# Side-chain choices in an antibody Fv against an ArsR-type HTH protein

Target, an HTH arsR-type domain-containing protein: MALTEGPLDLDRAGRLAGTFKALGDPVRLRLLSMIASAADGEICVCDLTEAFSLTGPTISHHLRILREAGLVHGTRRGTWVYYRALPAELTRLAGVLVADRAALTPA

Starting Fv: VH: EVQLVQSGAEVKKPGSSVKVSCKASGYTTTDYFMHWVRQAPGQGLEWIGEIIPYNGRTKYNQKFKDRATLTVDKSTSTAYMELSSLRSEDTAVYYCARMNDDDDRVGFDVWGQGTLVTVSS VL: DIQMTQSPSSVSASVGDRVTITCKASQSIYDNLAWYQQKPGKSPKLLIYKGGNLASGVPSRFSDSGSGTDFTLTISSLQPEDFATYFCQQVYSLPLTFGGGTKVEIK

The site spans two helical stretches of the target, V45 to E50 and G56 to R64, the F52 to T55 loop between them, and a strand-and-loop segment from R76 to Y82. Antibody residues always carry a VH or VL prefix here, and unprefixed residues belong to the target. Numbering is sequential along each chain and follows no antibody scheme.

All structures and outcomes here come from prediction, with no affinities measured.

## Candidate 1: VH N55M

VH N55, in CDR-H2, lay at the edge of contact with C46 and D47. With methionine there, the candidate scored far below the starting design, and the model could not place the Fv with confidence. Such marginal starting contacts do not explain the size of the drop, though a long nonpolar chain may be a poor neighbour for acidic D47.

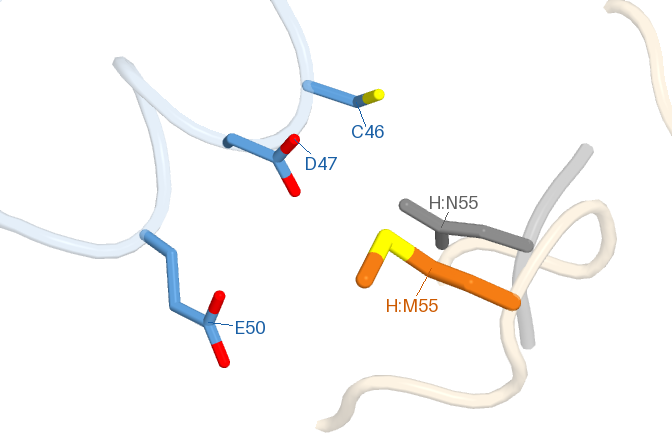
VH N55M, with the old side chain in gray, the new one in orange, and target C46, D47 and E50 in blue. Throughout, dashed lines are the polar contacts of just the one model drawn; the description keeps to bonds found in a majority of the models.

## Candidate 2: VH F33G

Glycine replaced the CDR-H1 ring that rested against G56 and W80. This candidate was expected to be a weaker binder than the start. No reliable binding geometry emerged, but removing the ring probably left a gap beside W80 and made the loop more flexible.

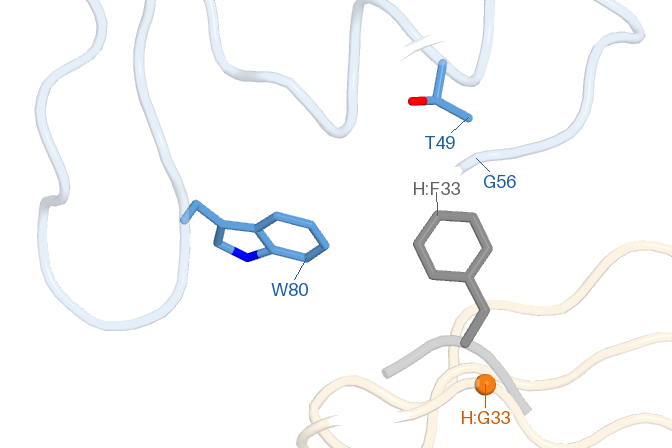
VH F33G beside target T49, G56 and W80.

## Candidate 3: VL Y92S

In CDR-L3, VL Y92 lay against L54 and T58, while its backbone hydrogen-bonded to T55 and T58. Serine made the Fv far less likely to bind, by the model, than the start, and its placement was uncertain. Serine can make the same backbone bonds in principle, so the tyrosine ring may have been what held this stretch in position.

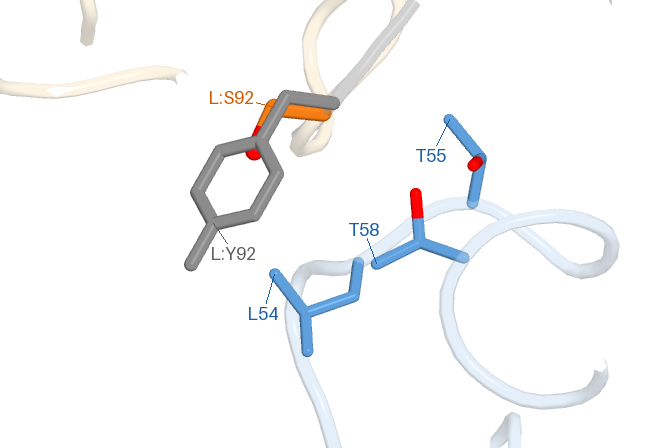
VL Y92S with target L54, T55 and T58.

## Candidate 4: VH N55S

The asparagine that grazed C46 and D47 was changed to serine, a shorter polar residue. The result fell far below the starting design in score, with no dependable model of the complex. Taken with methionine, this suggests that the position needed the particular reach and hydrogen-bonding pattern of the asparagine amide.

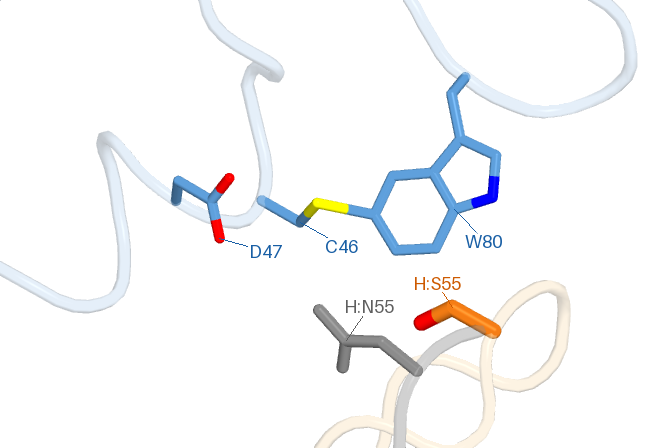
VH N55S near target C46, D47 and W80.

## Candidate 5: VL N32F

VL N32, in CDR-L1, only brushed T58. Phenylalanine scored above the start, and this became the best design so far.

The ring settled against T58 and H61, probably covering helix surface that asparagine had left exposed. Elsewhere, VH N55 gained hydrogen bonds to D47 and the C46 backbone, which may help explain its sensitivity to mutation, while VH T30 and VH Y54 lost contact with T79.

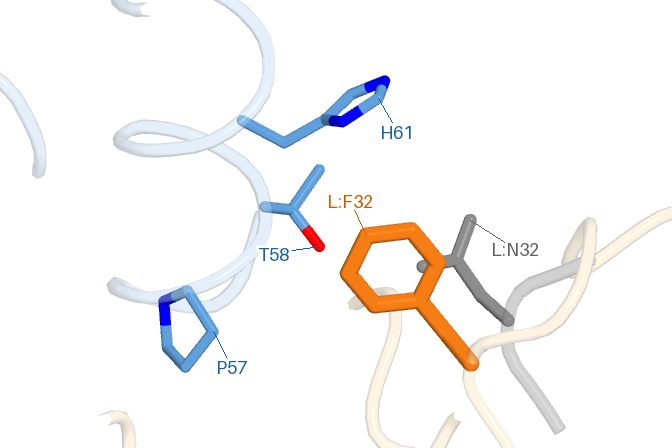
VL N32F alongside target P57, T58 and H61.

## Candidate 6: VL L94T

VL L94, in CDR-L3, leaned on S53 and shared a main-chain hydrogen bond with it. With threonine, the Fv was expected to be a stronger binder than the best design so far, and the mutation was kept alongside VL N32F.

The main-chain bond survived, and the side chain now met T55. VL L96 also reached T55, and VH K59 bonded to the L54 backbone. A smaller residue may have let the target loop sit more snugly against both chains.

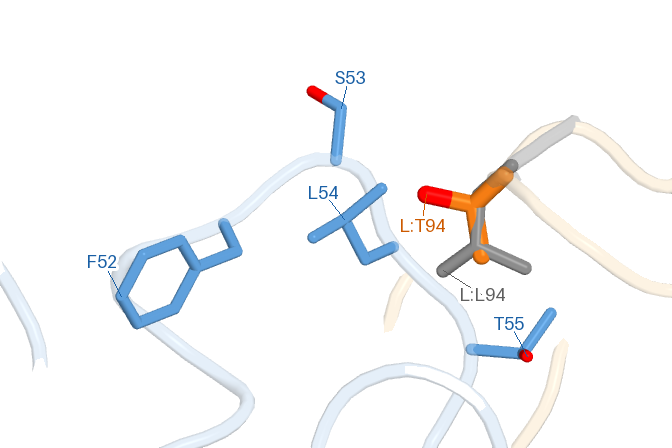
VL L94T and target F52, S53, L54 and T55.

## Candidate 7: VL F32L

Leucine replaced the phenylalanine, which by now touched P57, T58 and H61. The candidate scored far below the best design so far. Leucine retained only T58, and VH D101 shifted away from S60 and W80 toward P57. Hydrophobicity alone was apparently insufficient without a flat ring to span this face of the helix.

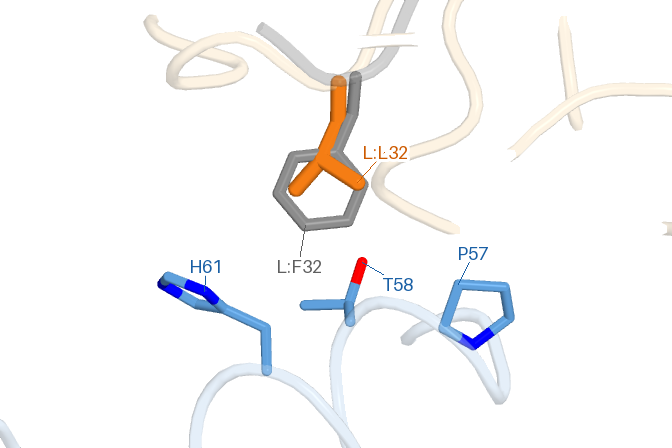
VL F32L facing target P57, T58 and H61.

## Candidate 8: VH D101W

In CDR-H3, VH D101 touched W80 and hydrogen-bonded to S60 through its backbone. By the model, tryptophan made binding more likely, so it joined the two VL mutations in the best design so far.

The indole lay against V45, T79, W80 and V81, and neighbouring VH D102 picked up a hydrogen bond to S60. This largely nonpolar patch probably suited a broad aromatic surface better than a carboxylate, which is costly to remove from water.

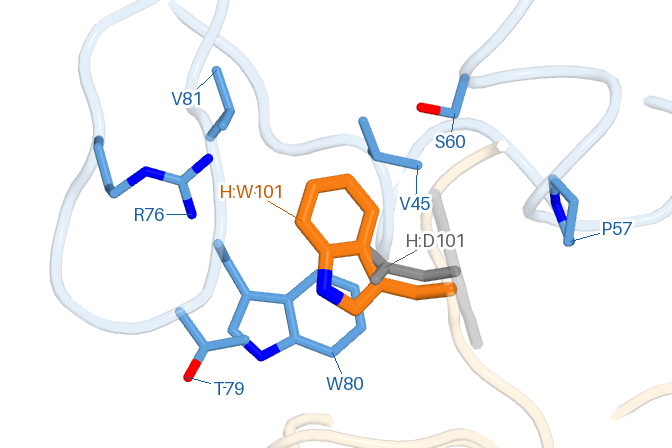
VH D101W among target residues including V45, S60, T79, W80 and V81.

## Candidate 9: VL F32L

Leucine was tried with VH W101 in place, again replacing a ring that covered P57, T58 and H61. The expectation was a weaker binder than the best design so far. Only the T58 contact remained at this position, although the VH D103 backbone gained a bond to S60. Losing the same contacts in two backgrounds strengthens the case that the ring's breadth mattered.

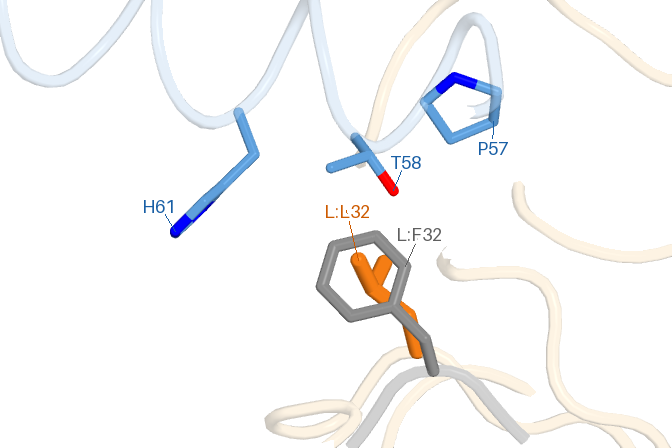
VL F32L with target P57, T58 and H61.

## Candidate 10: VH K59R

VH K59, in CDR-H2, donated hydrogen bonds to the backbone of T49, F52 and L54. Arginine scored level with the best design so far, so lysine stayed. The new side chain made the same bonds and also rested against T49. Either long, positively charged donor seemed able to satisfy these carbonyls at the end of the helix and in the following loop.

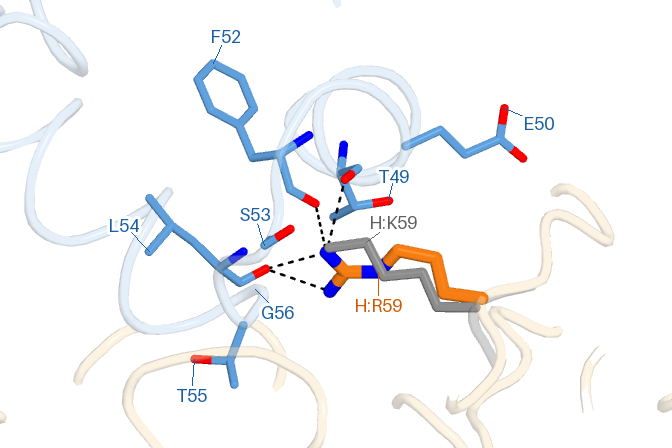
VH K59R beside target T49, E50 and F52 through G56.

## Candidate 11: VH D31G

VH D31, in CDR-H1, touched T79 and hydrogen-bonded to it. The glycine variant was about as likely to bind, by the model, and was not carried forward. It made only glancing contact with T79 and W80. The lost bond was probably worth little, as is common where water can substitute for a polar partner.

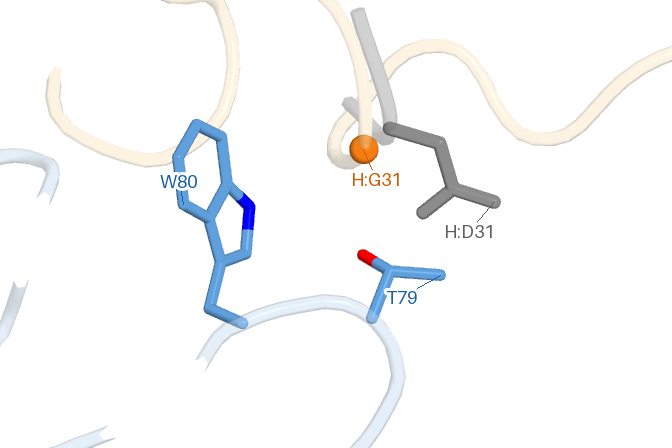
VH D31G near target T79 and W80.

## Candidate 12: VH I52F

Phenylalanine replaced the CDR-H2 isoleucine nestled against C46 and W80. It scored below the best design so far. The ring kept W80 but lost C46, while VH T30 lost its backbone bond to W80 and VH D31 separated from T79. The extra bulk may have pushed nearby CDR-H1 away from the target.

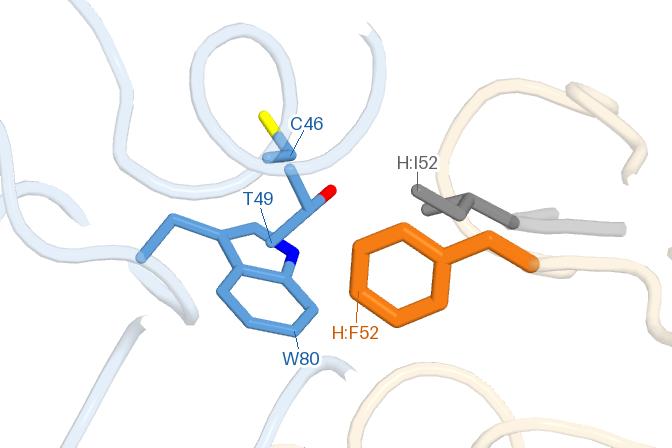
VH I52F with target C46, T49 and W80.

## Candidate 13: VH F33Y

This mutation added a hydroxyl to the ring lying against G56 and W80. Predicted binding was essentially unchanged, and phenylalanine was retained. Tyrosine preserved both contacts and reached P57, which VL F32 gave up, while CDR-H3 rearranged its hydrogen bonds around S60 and H61. The shared aromatic ring appeared to be the useful part.

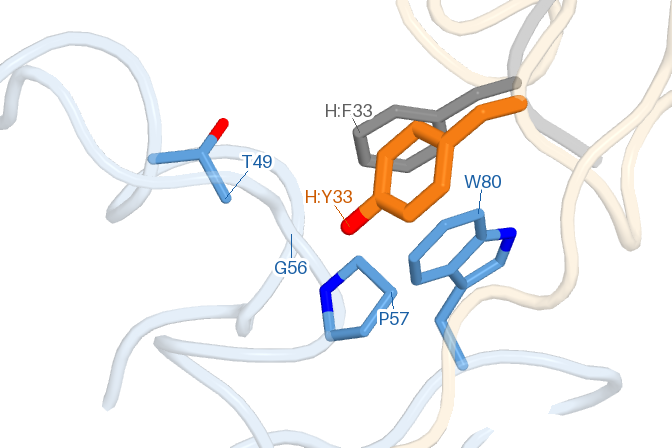
VH F33Y next to target T49, G56, P57 and W80.

## Candidate 14: VL S93A

VL S93, in CDR-L3, sat against L54. Alanine scored about the same as the best design so far and was not adopted. It only skimmed S53, L54 and T55, suggesting that the serine hydroxyl contributed little, even though mutations at both neighbouring positions had mattered.

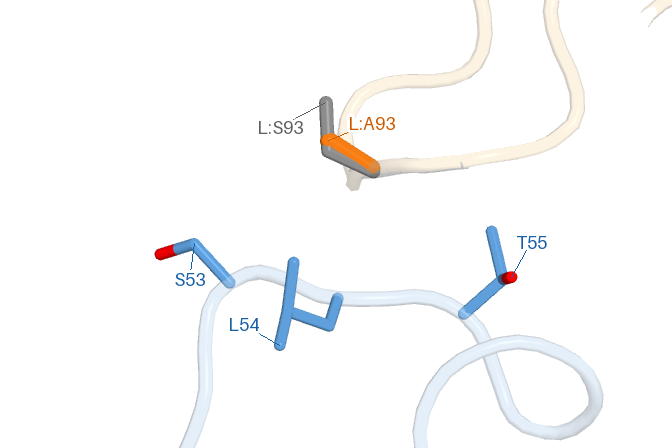
VL S93A alongside target S53, L54 and T55.

## Candidate 15: VH F33N

Asparagine took the place of the ring contacting G56 and W80. The model rated this Fv less likely to bind than the best design so far. The new residue had no consistent target contact, and VH W101 moved from T79 and V81 toward T49 and G56, perhaps into the vacated space. Together with glycine and tyrosine, this pointed to a need for aromatic bulk.

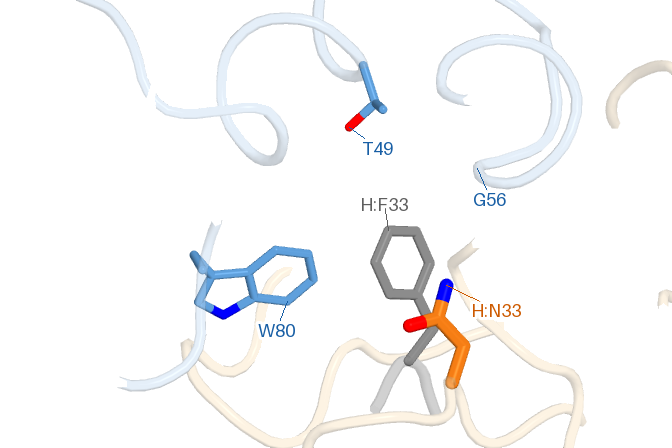
VH F33N with target T49, G56 and W80.

## Candidate 16: VH M99W

VH M99, in CDR-H3, rested against P57. Tryptophan was expected to give a weaker binder than the best design so far. It kept P57 and added T55, but VL F32 lost P57 and VL L96 lost T55. The indole seemingly competed for surface that VL already covered.

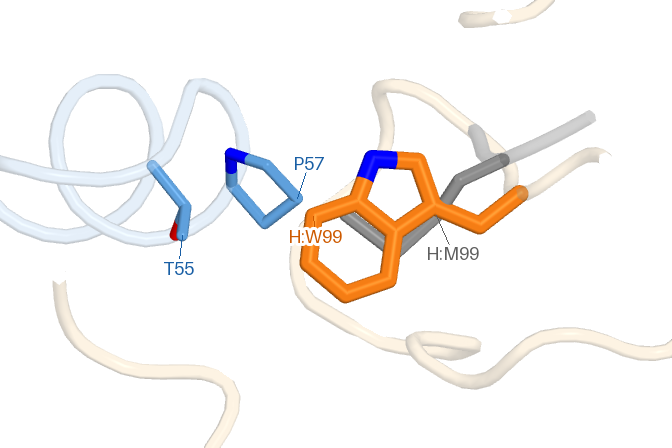
VH M99W near target T55 and P57.

## Candidate 17: VL F32R

Arginine replaced the phenylalanine spanning P57, T58 and H61. The score came in below that of the best design so far. Arginine touched and hydrogen-bonded to H61 but left P57 and T58, while VH W101 lost T79 and VH D102 lost its bond to S60. A polar link to histidine apparently could not make up for the ring's coverage.

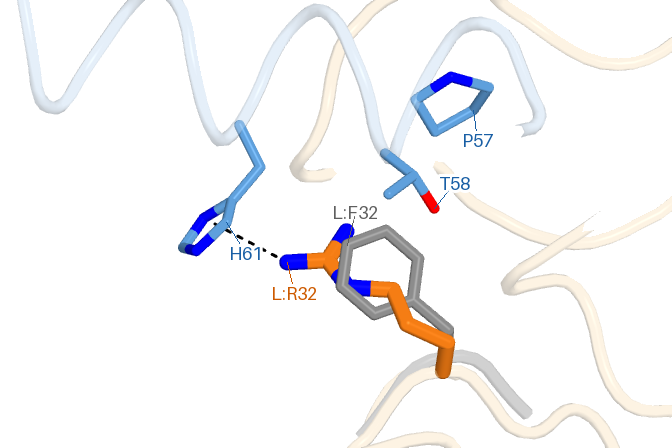
VL F32R beside target P57, T58 and H61.

## The best design overall

Candidate 8, carrying VL N32F/L94T and VH D101W, was the best overall. It scored far above the start, and its interface was predicted with confidence.

Final Fv: VH: EVQLVQSGAEVKKPGSSVKVSCKASGYTTTDYFMHWVRQAPGQGLEWIGEIIPYNGRTKYNQKFKDRATLTVDKSTSTAYMELSSLRSEDTAVYYCARMNWDDDRVGFDVWGQGTLVTVSS VL: DIQMTQSPSSVSASVGDRVTITCKASQSIYDFLAWYQQKPGKSPKLLIYKGGNLASGVPSRFSDSGSGTDFTLTISSLQPEDFATYFCQQVYSTPLTFGGGTKVEIK

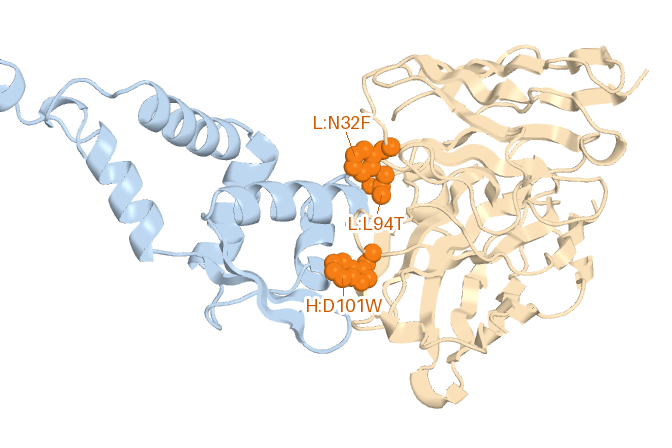
The final complex, with the target in pale blue, the Fv in pale orange, and side chains that differ from the start as orange spheres.

## What this target wants from a binder

The predictions favored aromatic side chains at three places: tryptophan at VH 101 against V45 and T79 to V81, phenylalanine or tyrosine at VH 33 against G56 and W80, and phenylalanine at VL 32 across P57, T58 and H61. Along the S53 to T55 loop, they favored main-chain hydrogen bonds from CDR-L3, with tyrosine over serine at VL 92 and threonine over leucine at VL 94.

Among polar contacts, the model preferred asparagine at VH 55 for C46 and D47, and accepted lysine or arginine at VH 59. The final complex also had salt bridges from VH R57 to D47 and E50, and from VH D102 and VH D103 to R64, though no mutation tested them. VH 31 and VL 93 tolerated smaller residues.

The changes to avoid, by these predictions, were replacing the interface rings with nonaromatic residues, swapping VH N55 for methionine or serine, and putting bulky aromatics at VH 52 or VH 99. Rings seemed to help where target surface was still available, and to hurt where they displaced existing contacts.